Designing a minibinder against an Enterobacterales lipoprotein

The target is a lipoprotein from Enterobacterales, or possibly one domain of it: MKKIMIALSLSLLAGCVDMGRVGLHPETKTAYFDGHPYQVESCLTKAAQDRRLYLEQDDPLPNGGKRFNLMQDNETAAWVEIEKFNHHQTSATFYYDPKASDISASVSAMISACKTSR

The starting binder is: NNLENLSPRDRWIDLMVKKIANAIARIAKVLRSGKADDEEFRRKLKAALATYISELRELLSDTSNPTIRARIITLITIAEALIA

This is the structural model for those sequences.
Amino acid sequence: MKKIMIALSLSLLAGCVDMGRVGLHPETKTAYFDGHPYQVESCLTKAAQDRRLYLEQDDPLPNGGKRFNLMQDNETAAWVEIEKFNHHQTSATFYYDPKASDISASVSAMISACKTSR
Amino acid sequence: NNLENLSPRDRWIDLMVKKIANAIARIAKVLRSGKADDEEFRRKLKAALATYISELRELLSDTSNPTIRARIITLITIAEALIA
Repeated sequence: MKKIMIALSLSLLAGCVDMGRVGLHPETKTAYFDGHPYQVESCLTKAAQDRRLYLEQDDPLPNGGKRFNLMQDNETAAWVEIEKFNHHQTSATFYYDPKASDISASVSAMISACKTSR
Repeated sequence: NNLENLSPRDRWIDLMVKKIANAIARIAKVLRSGKADDEEFRRKLKAALATYISELRELLSDTSNPTIRARIITLITIAEALIA
């Protein structure tokens, strides 16, 4: 007799959406940067690496903007959306657990680093 | 407004609702196909559905967007029928 578990992940059987440390009720933080989305992505990638974090690209937004998982130790610590705001500016929106003070501080530091590097 | 103009909060909820919808659809396919004939496995799938319903109810309380709310209510109804 053979049990059927072939097509289902362990997270699916647990009944929880795999949100890592983000949780069901994240805080959102939107920052605006001068420049093209590619430039902001490049800066935020470097700023994450400087803080032992890693941006991992995920499926794009319906409007063509980019979406990322901000990874810490192979766990999703935040979600990030980067998209054109207007002709001269890019917006980045971060989603993270408000109780994760280490992630909140890292997000703020990444934003600050990329605004001053312009 | 359409889904393109959602607030960041509703945008997150819409994404979570899509992920839960996919999970429910995958469980439904297994339960209805007859391939999950192990009673303990079927019980685990139904327990997972109950947890998804709980998550959907939390998301429902967090949004006033009528399109998102209607989708959540539909998914709860589907998941409850699969448990029954």

All structures and outcomes here are computer predictions, and none has been measured.

1. What happens if the binder's second helix takes the mutation E55D? It is predicted to weaken binding. Aspartate keeps the negative charge of glutamate on a shorter side chain and is generally less suited to a helix. Neither sequence can be placed on the target with confidence, however, so no contact explains the difference. The starting design remains the template, the best design so far.

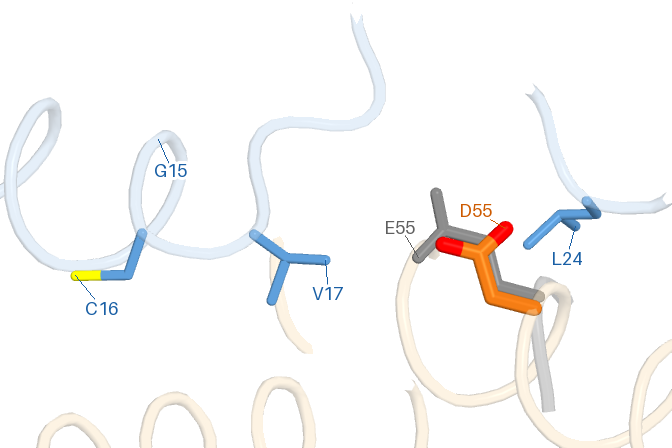
Binder mutation E55D beside target G15, C16, V17 and L24, with the old side chain in gray, the new one in orange and the target's residues in blue. The close-ups each come from a single predicted structure, whose polar contacts are dashed; some don't hold up in repeat predictions, and the text doesn't count them.

2. How does W12F, in the binder's first helix, fare? This mutation is predicted to boost binding, and the variant becomes the template. With tryptophan there was no reliable pose, whereas F12 now nestles against target V22, L24 and P26 from a loop and W79 and Y95 from the strands. These residues form a largely hydrophobic pocket, which plausibly fits a single nonpolar ring better than the bulkier indole.

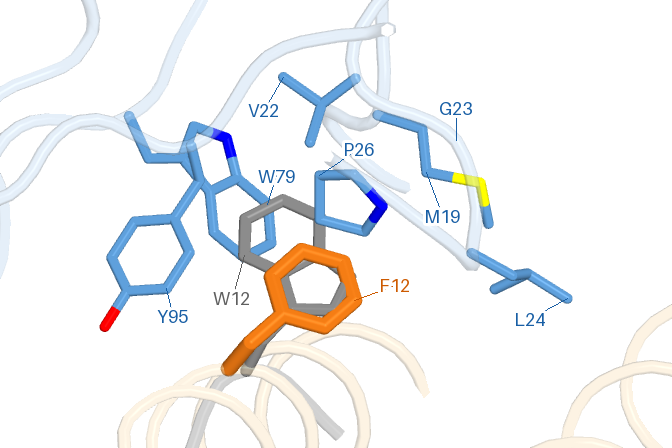
W12F among target M19, V22, G23, L24, P26, W79 and Y95.

3. What does F41I do in the binder's second helix? It is predicted to be harmless, with no advantage over the template, which stays. Binder F41 rests against target S9, while isoleucine finds no lasting partner. Elsewhere, binder K19 gains a hydrogen bond to target N69 and binder I20 meets target M19, but binder P8, Y52 and E58 lose their packing against target T28, V17 and H25, respectively. The changes may roughly cancel.

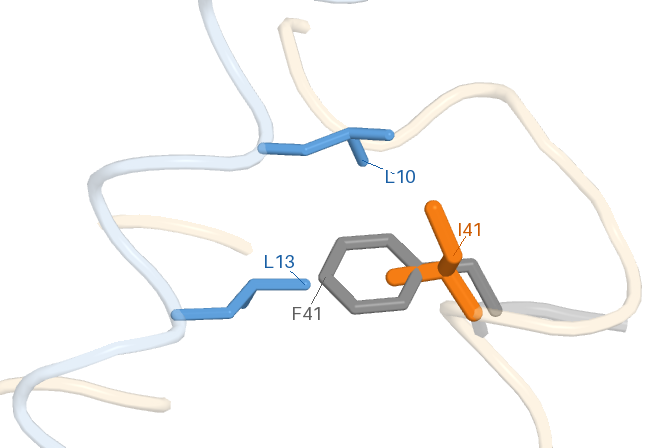
F41I near target L10 and L13, with the old binder overlaid on the new pose.

4. What if the ring at binder position 12 changes again, through F12H? Binding is predicted to diminish sharply, so F12 stays. The phenylalanine's fit against target V22, L24, P26, W79 and Y95 gives way to an uncertain pose. Histidine is smaller and polar, and its ring nitrogens are costly to bury without hydrogen-bond partners. Taken with the tryptophan result, this suggests that the pocket selects for both size and nonpolar character.

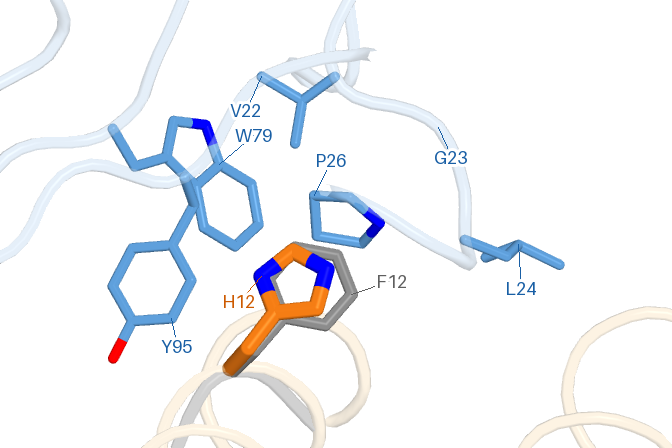
F12H overlaid on the template's pose, with target V22, G23, L24, P26, W79 and Y95.

5. How does the binder respond to R9Y in its first helix? The mutation is predicted to be harmful and is dropped. Binder R9 hydrogen-bonds to target H25 and to the backbone of target L24, and with tyrosine the binder no longer docks convincingly. Arginine carries several hydrogen-bond donors on a flexible arm, a way of gripping this loop that a rigid ring with a lone hydroxyl probably cannot copy.

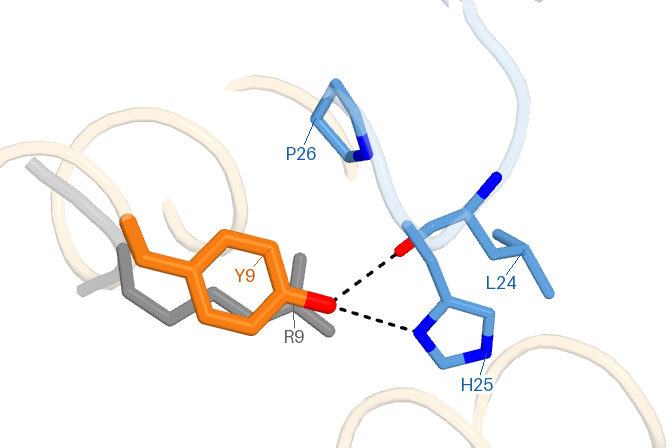
R9Y next to target L24, H25 and P26.

6. Does L59V, in the binder's second helix, make a difference? Predicted binding is about the same, and the template keeps L59. The leucine leans on target L24, which the shorter valine does not consistently reach. Binder E58 also loses its packing against target H25, and binder D62 its hydrogen bond to that histidine. These contacts appear dispensable, at least while position 59 remains hydrophobic.

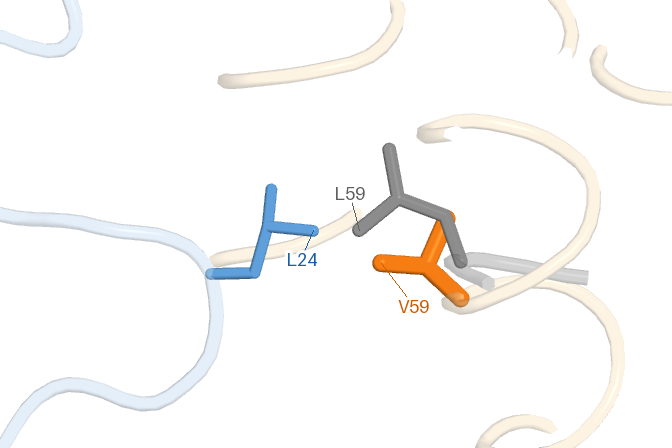
L59V beside target L24.

7. What comes of F41M in the binder? The prediction is essentially unchanged, and so is the template. Where phenylalanine lies against target S9, the flexible methionine lies against target I6. Exchanging one contact near the target's N-terminus for another seems to count for little.

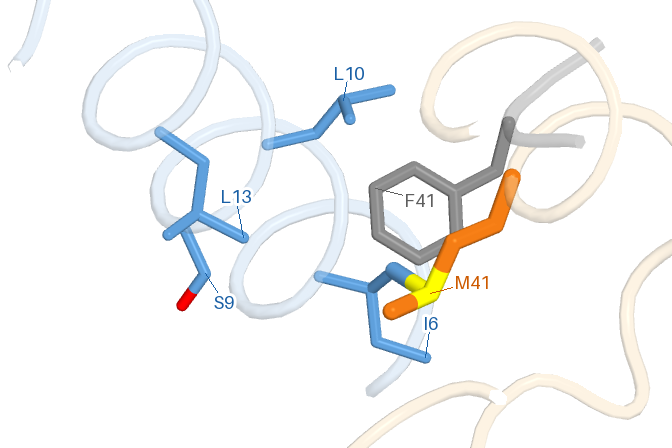
F41M with target I6, S9, L10 and L13.

8. What is the effect of E58N in the binder's second helix? It is predicted to weaken binding and is not kept. Binder E58 lies along target L24 and H25 and hydrogen-bonds to the histidine, whereas the asparagine variant has no dependable pose. Asparagine can form hydrogen bonds too, but it is shorter, uncharged and less comfortable in a helix. Any of these differences could be responsible.

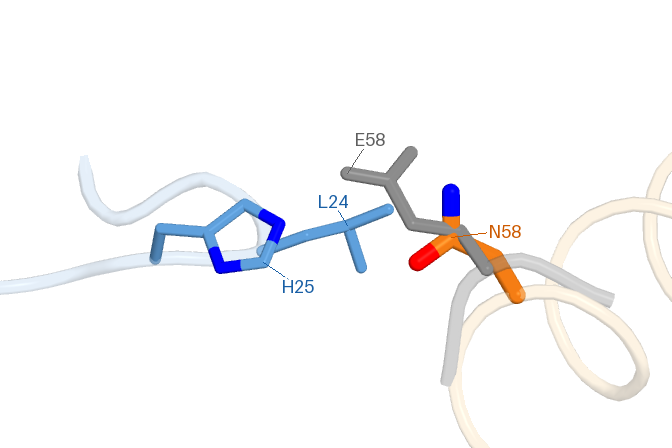
E58N alongside target L24 and H25.

9. And if the binder's F41 gains a hydroxyl, as F41Y? This is predicted to be harmless but no help, so the template stands. The phenylalanine's contact with target S9 is replaced by a glancing one with target L10, and binder D62 loses its hydrogen bond to target H25. Nothing suggests that the hydroxyl finds a useful partner.

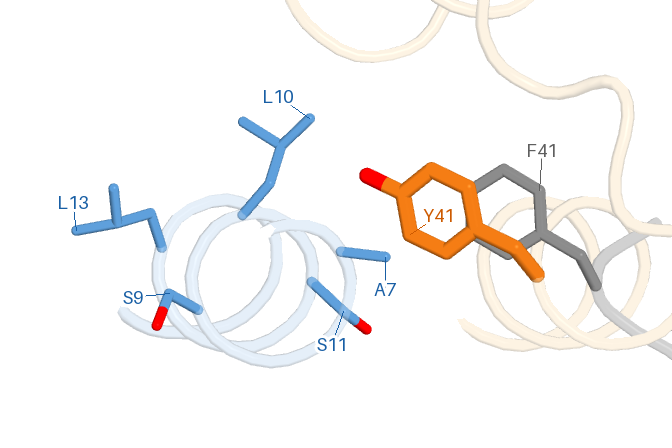
F41Y near target A7, S9, L10, S11 and L13.

10. How does I20L play out in the binder's first helix? It leaves predicted binding about level and is not carried forward. Binder I20 touches target V17, while its isomer leucine has no stable contact. Binder K19 picks up a hydrogen bond to target N69, and the contacts of binder P8, Y52 and D62 with target T28, V17 and H25, respectively, disappear. The interface seems able to absorb this reshuffling.

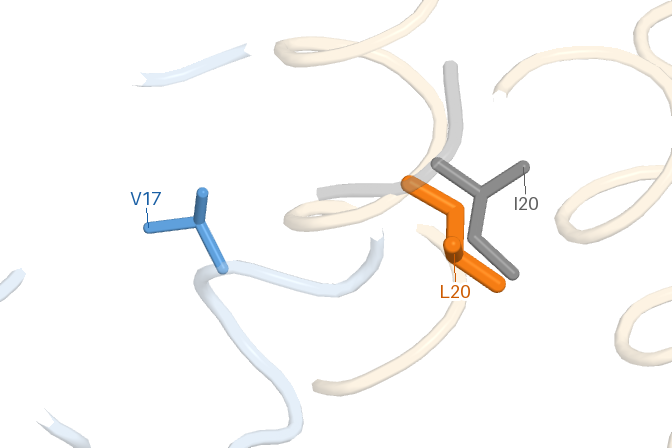
I20L beside target V17.

11. What about the neighboring binder mutation, K19Y? It is predicted to diminish binding, and the template retains K19. This lysine forms a salt bridge with target D58 and rests against target W79, but with tyrosine the binder's placement becomes uncertain. Lysine suits such a spot because it offers a hydrocarbon stem to the ring and a positive tip to the acid. Tyrosine might supply packing, but it cannot supply the charge.

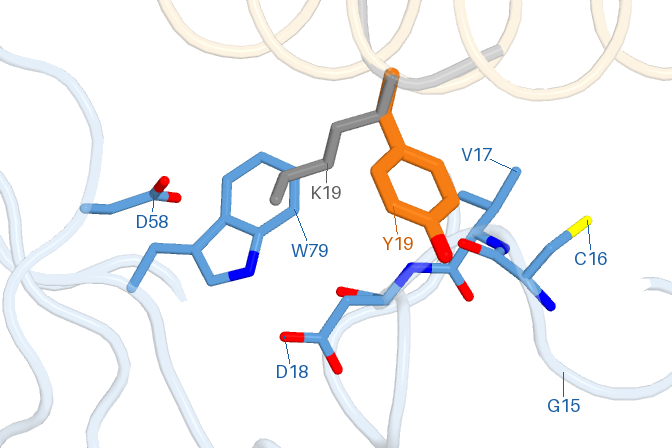
K19Y overlaid on the template's pose, with target G15, C16, V17, D18, D58 and W79.

12. Back at binder position 59, what does L59Q do? The mutation is predicted to be harmful, so leucine stays. Its contact with target L24 gives way to a complex that cannot be modelled confidently. Valine also gave up steady contact with L24 at no evident cost, so that loss alone is a poor explanation. More likely, a polar amide is unwelcome in hydrophobic surroundings, whether at the interface or within the binder itself.

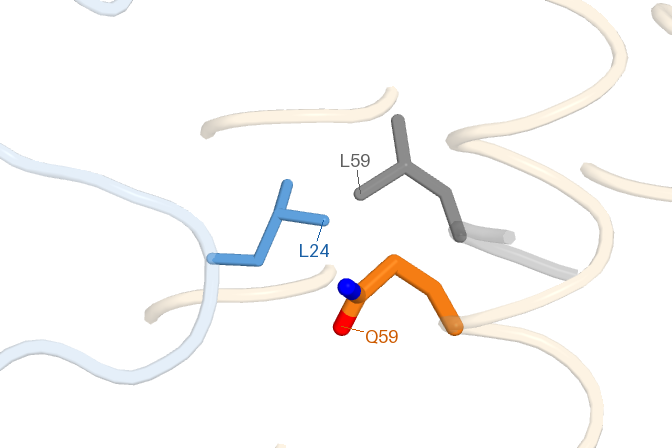
L59Q next to target L24.

13. What follows from E55W in the binder's second helix? Binding is predicted to strengthen, and this variant is the new template. In the preceding template, E55 lies against target M19 and L24, and tryptophan keeps those contacts while extending to target V17. All are hydrophobic loop residues, so a broad indole probably covers them better than a charged carboxylate can. That reading also fits the earlier setback with aspartate, which is just as charged and shorter still.

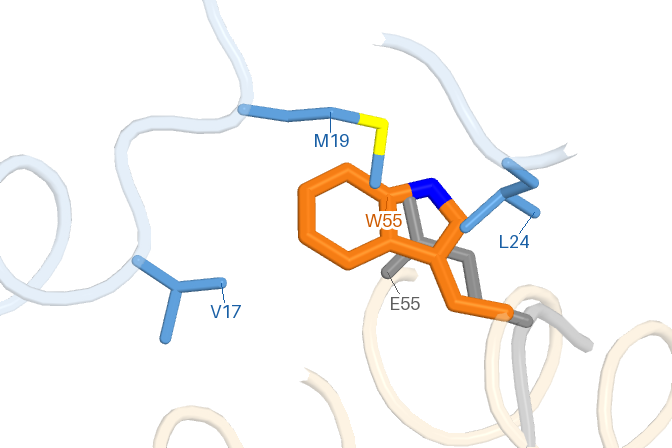
E55W against target V17, M19 and L24.

14. With W55 in place, how does the binder take F41H? No real change in binding is predicted, and F41 is retained. In this template the phenylalanine sits against target I6, S9 and L10, whereas histidine only grazes target L12. Binder R26 also loses contact with target C16. That so much packing can go without consequence suggests that the target's N-terminal stretch contributes little.

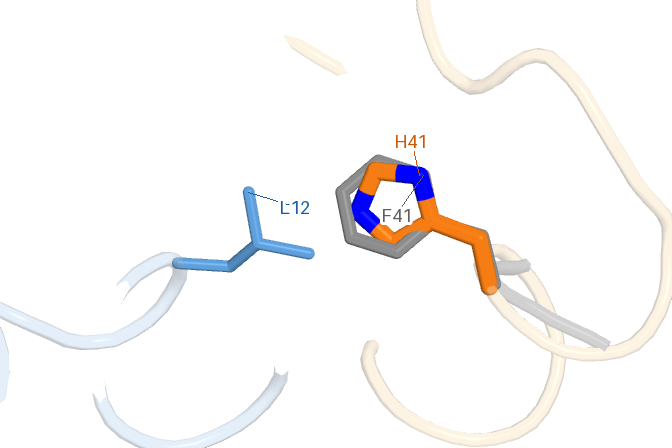
F41H near target L12, with the old binder overlaid on the new pose.

15. What does L15I bring to the binder's first helix? It is predicted to be helpful, and the template now carries it along with W12F and E55W. Leucine and isoleucine both sit against R67 and W79 on the target's strands, so the direct partners do not explain the gain. The new contact is nearby, between binder R11 and target L61. Isoleucine branches closer to the backbone and may let the helix settle a little differently.

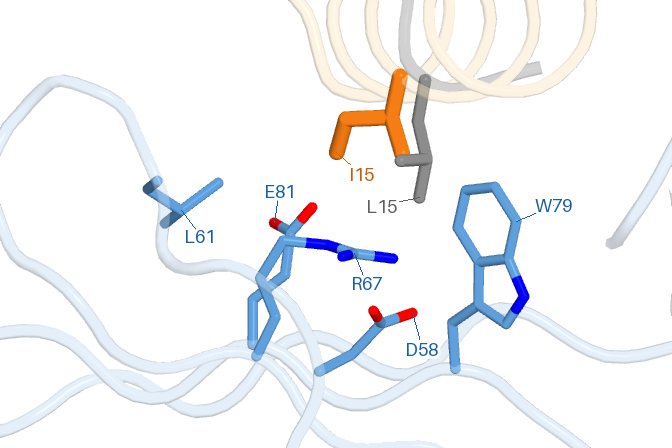
L15I with target D58, L61, R67, W79 and E81.

16. One turn along the same binder helix, what is the result of R11Q? It is predicted to weaken binding greatly and is discarded. Binder R11 lies against target L61 and E81 and forms salt bridges with target E81 and E83, while glutamine merely brushes target Y95. Binder I15 gains contacts with target E81 and Y95, and binder K18 replaces K19 as the positive charge uncomfortably near target R67. The added packing apparently cannot make up for losing a long, positive side chain at this acidic patch.

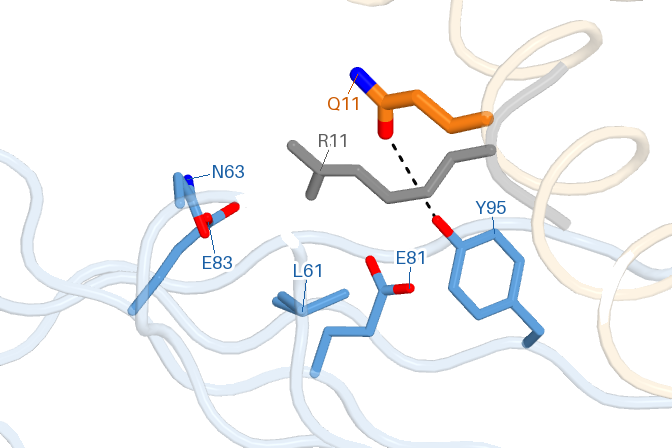
R11Q among target L61, N63, E81, E83 and Y95.

17. What happens with L45F in the binder's second helix? It is predicted to be harmless without improving anything, and the template is left alone. Binder L45 has no persistent contact with the target, while the larger phenylalanine reaches target L10. An added hydrophobic contact in this N-terminal stretch seems to matter as little as the ones removed earlier.

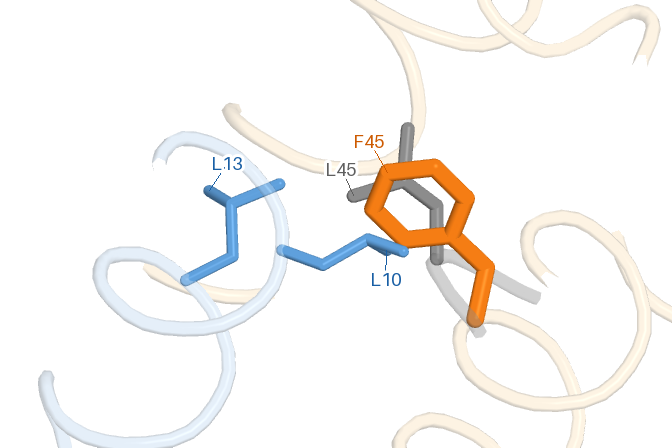
L45F near target L10 and L13.

18. What does F41H do now that the binder carries I15? The predicted effect is again neutral, and the mutation is not adopted. This time phenylalanine only skims target L12, while histidine settles against it, and binder Y52 gains packing and a hydrogen bond to the backbone at target G15. The partners of position 41 keep shifting while the outcome holds still, which suggests a loosely defined edge of the interface.

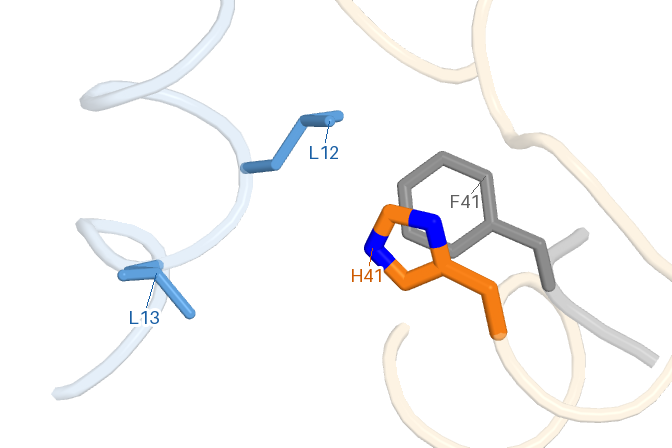
F41H beside target L12 and L13.

19. How does D62N, in the binder's second helix, turn out? Predicted binding hardly moves, so D62 stays. The aspartate makes only faint contact with target H25, whereas asparagine hydrogen-bonds to it, and binder M16 loses its packing against target M19. The gain and loss may offset each other, or both may be minor.

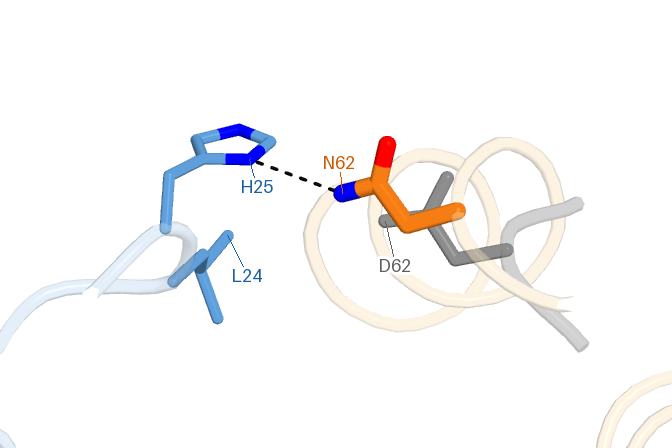
D62N with target L24 and H25.

The best design overall is the variant from trial 15, which combines W12F, E55W and L15I. It has a confidently modelled interface and is predicted to bind far better than the starting design.

Its sequence is: NNLENLSPRDRFIDIMVKKIANAIARIAKVLRSGKADDEEFRRKLKAALATYISWLRELLSDTSNPTIRARIITLITIAEALIA

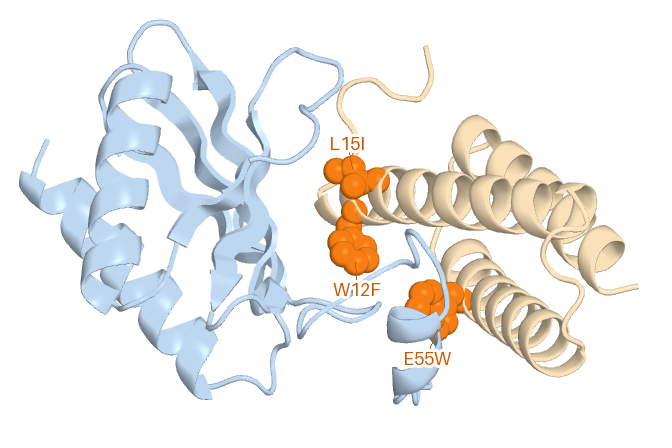
The whole final complex, with the target in pale blue, the binder in pale orange and the side chains that differ from the start as orange spheres.

For this target, the predictions favor a hydrophobic center with well-matched polar residues around it. Binder position 12 does best with phenylalanine, in the pocket formed by target V22, L24, P26, W79 and Y95. Position 55 favors a large aromatic side chain, tryptophan, across target V17, M19 and L24. Position 15 prefers isoleucine to leucine against target R67 and W79, and position 59, beside target L24, accepts leucine or valine.

Around that center, the predictions favor long, charged side chains. Binder R11 pairs with target E81 and E83, and binder K19 pairs with target D58, despite lying near the like charge of target R67. Binder R9 and E58 hold the target loop at L24 and H25. Binder P8, M16, R26 and Y52 also touch the target in the final model, but they were never mutated, so their importance is untested.

The changes to avoid, by these predictions, are above all histidine at binder position 12 and glutamine at 11. Also disfavored are tryptophan at 12, tyrosine at 9 or 19, aspartate at 55, asparagine at 58 and glutamine at 59. The substitutions tried at binder positions 20, 41, 45 and 62 make little predicted difference, and extra contact with the target's N-terminal stretch brings no evident reward.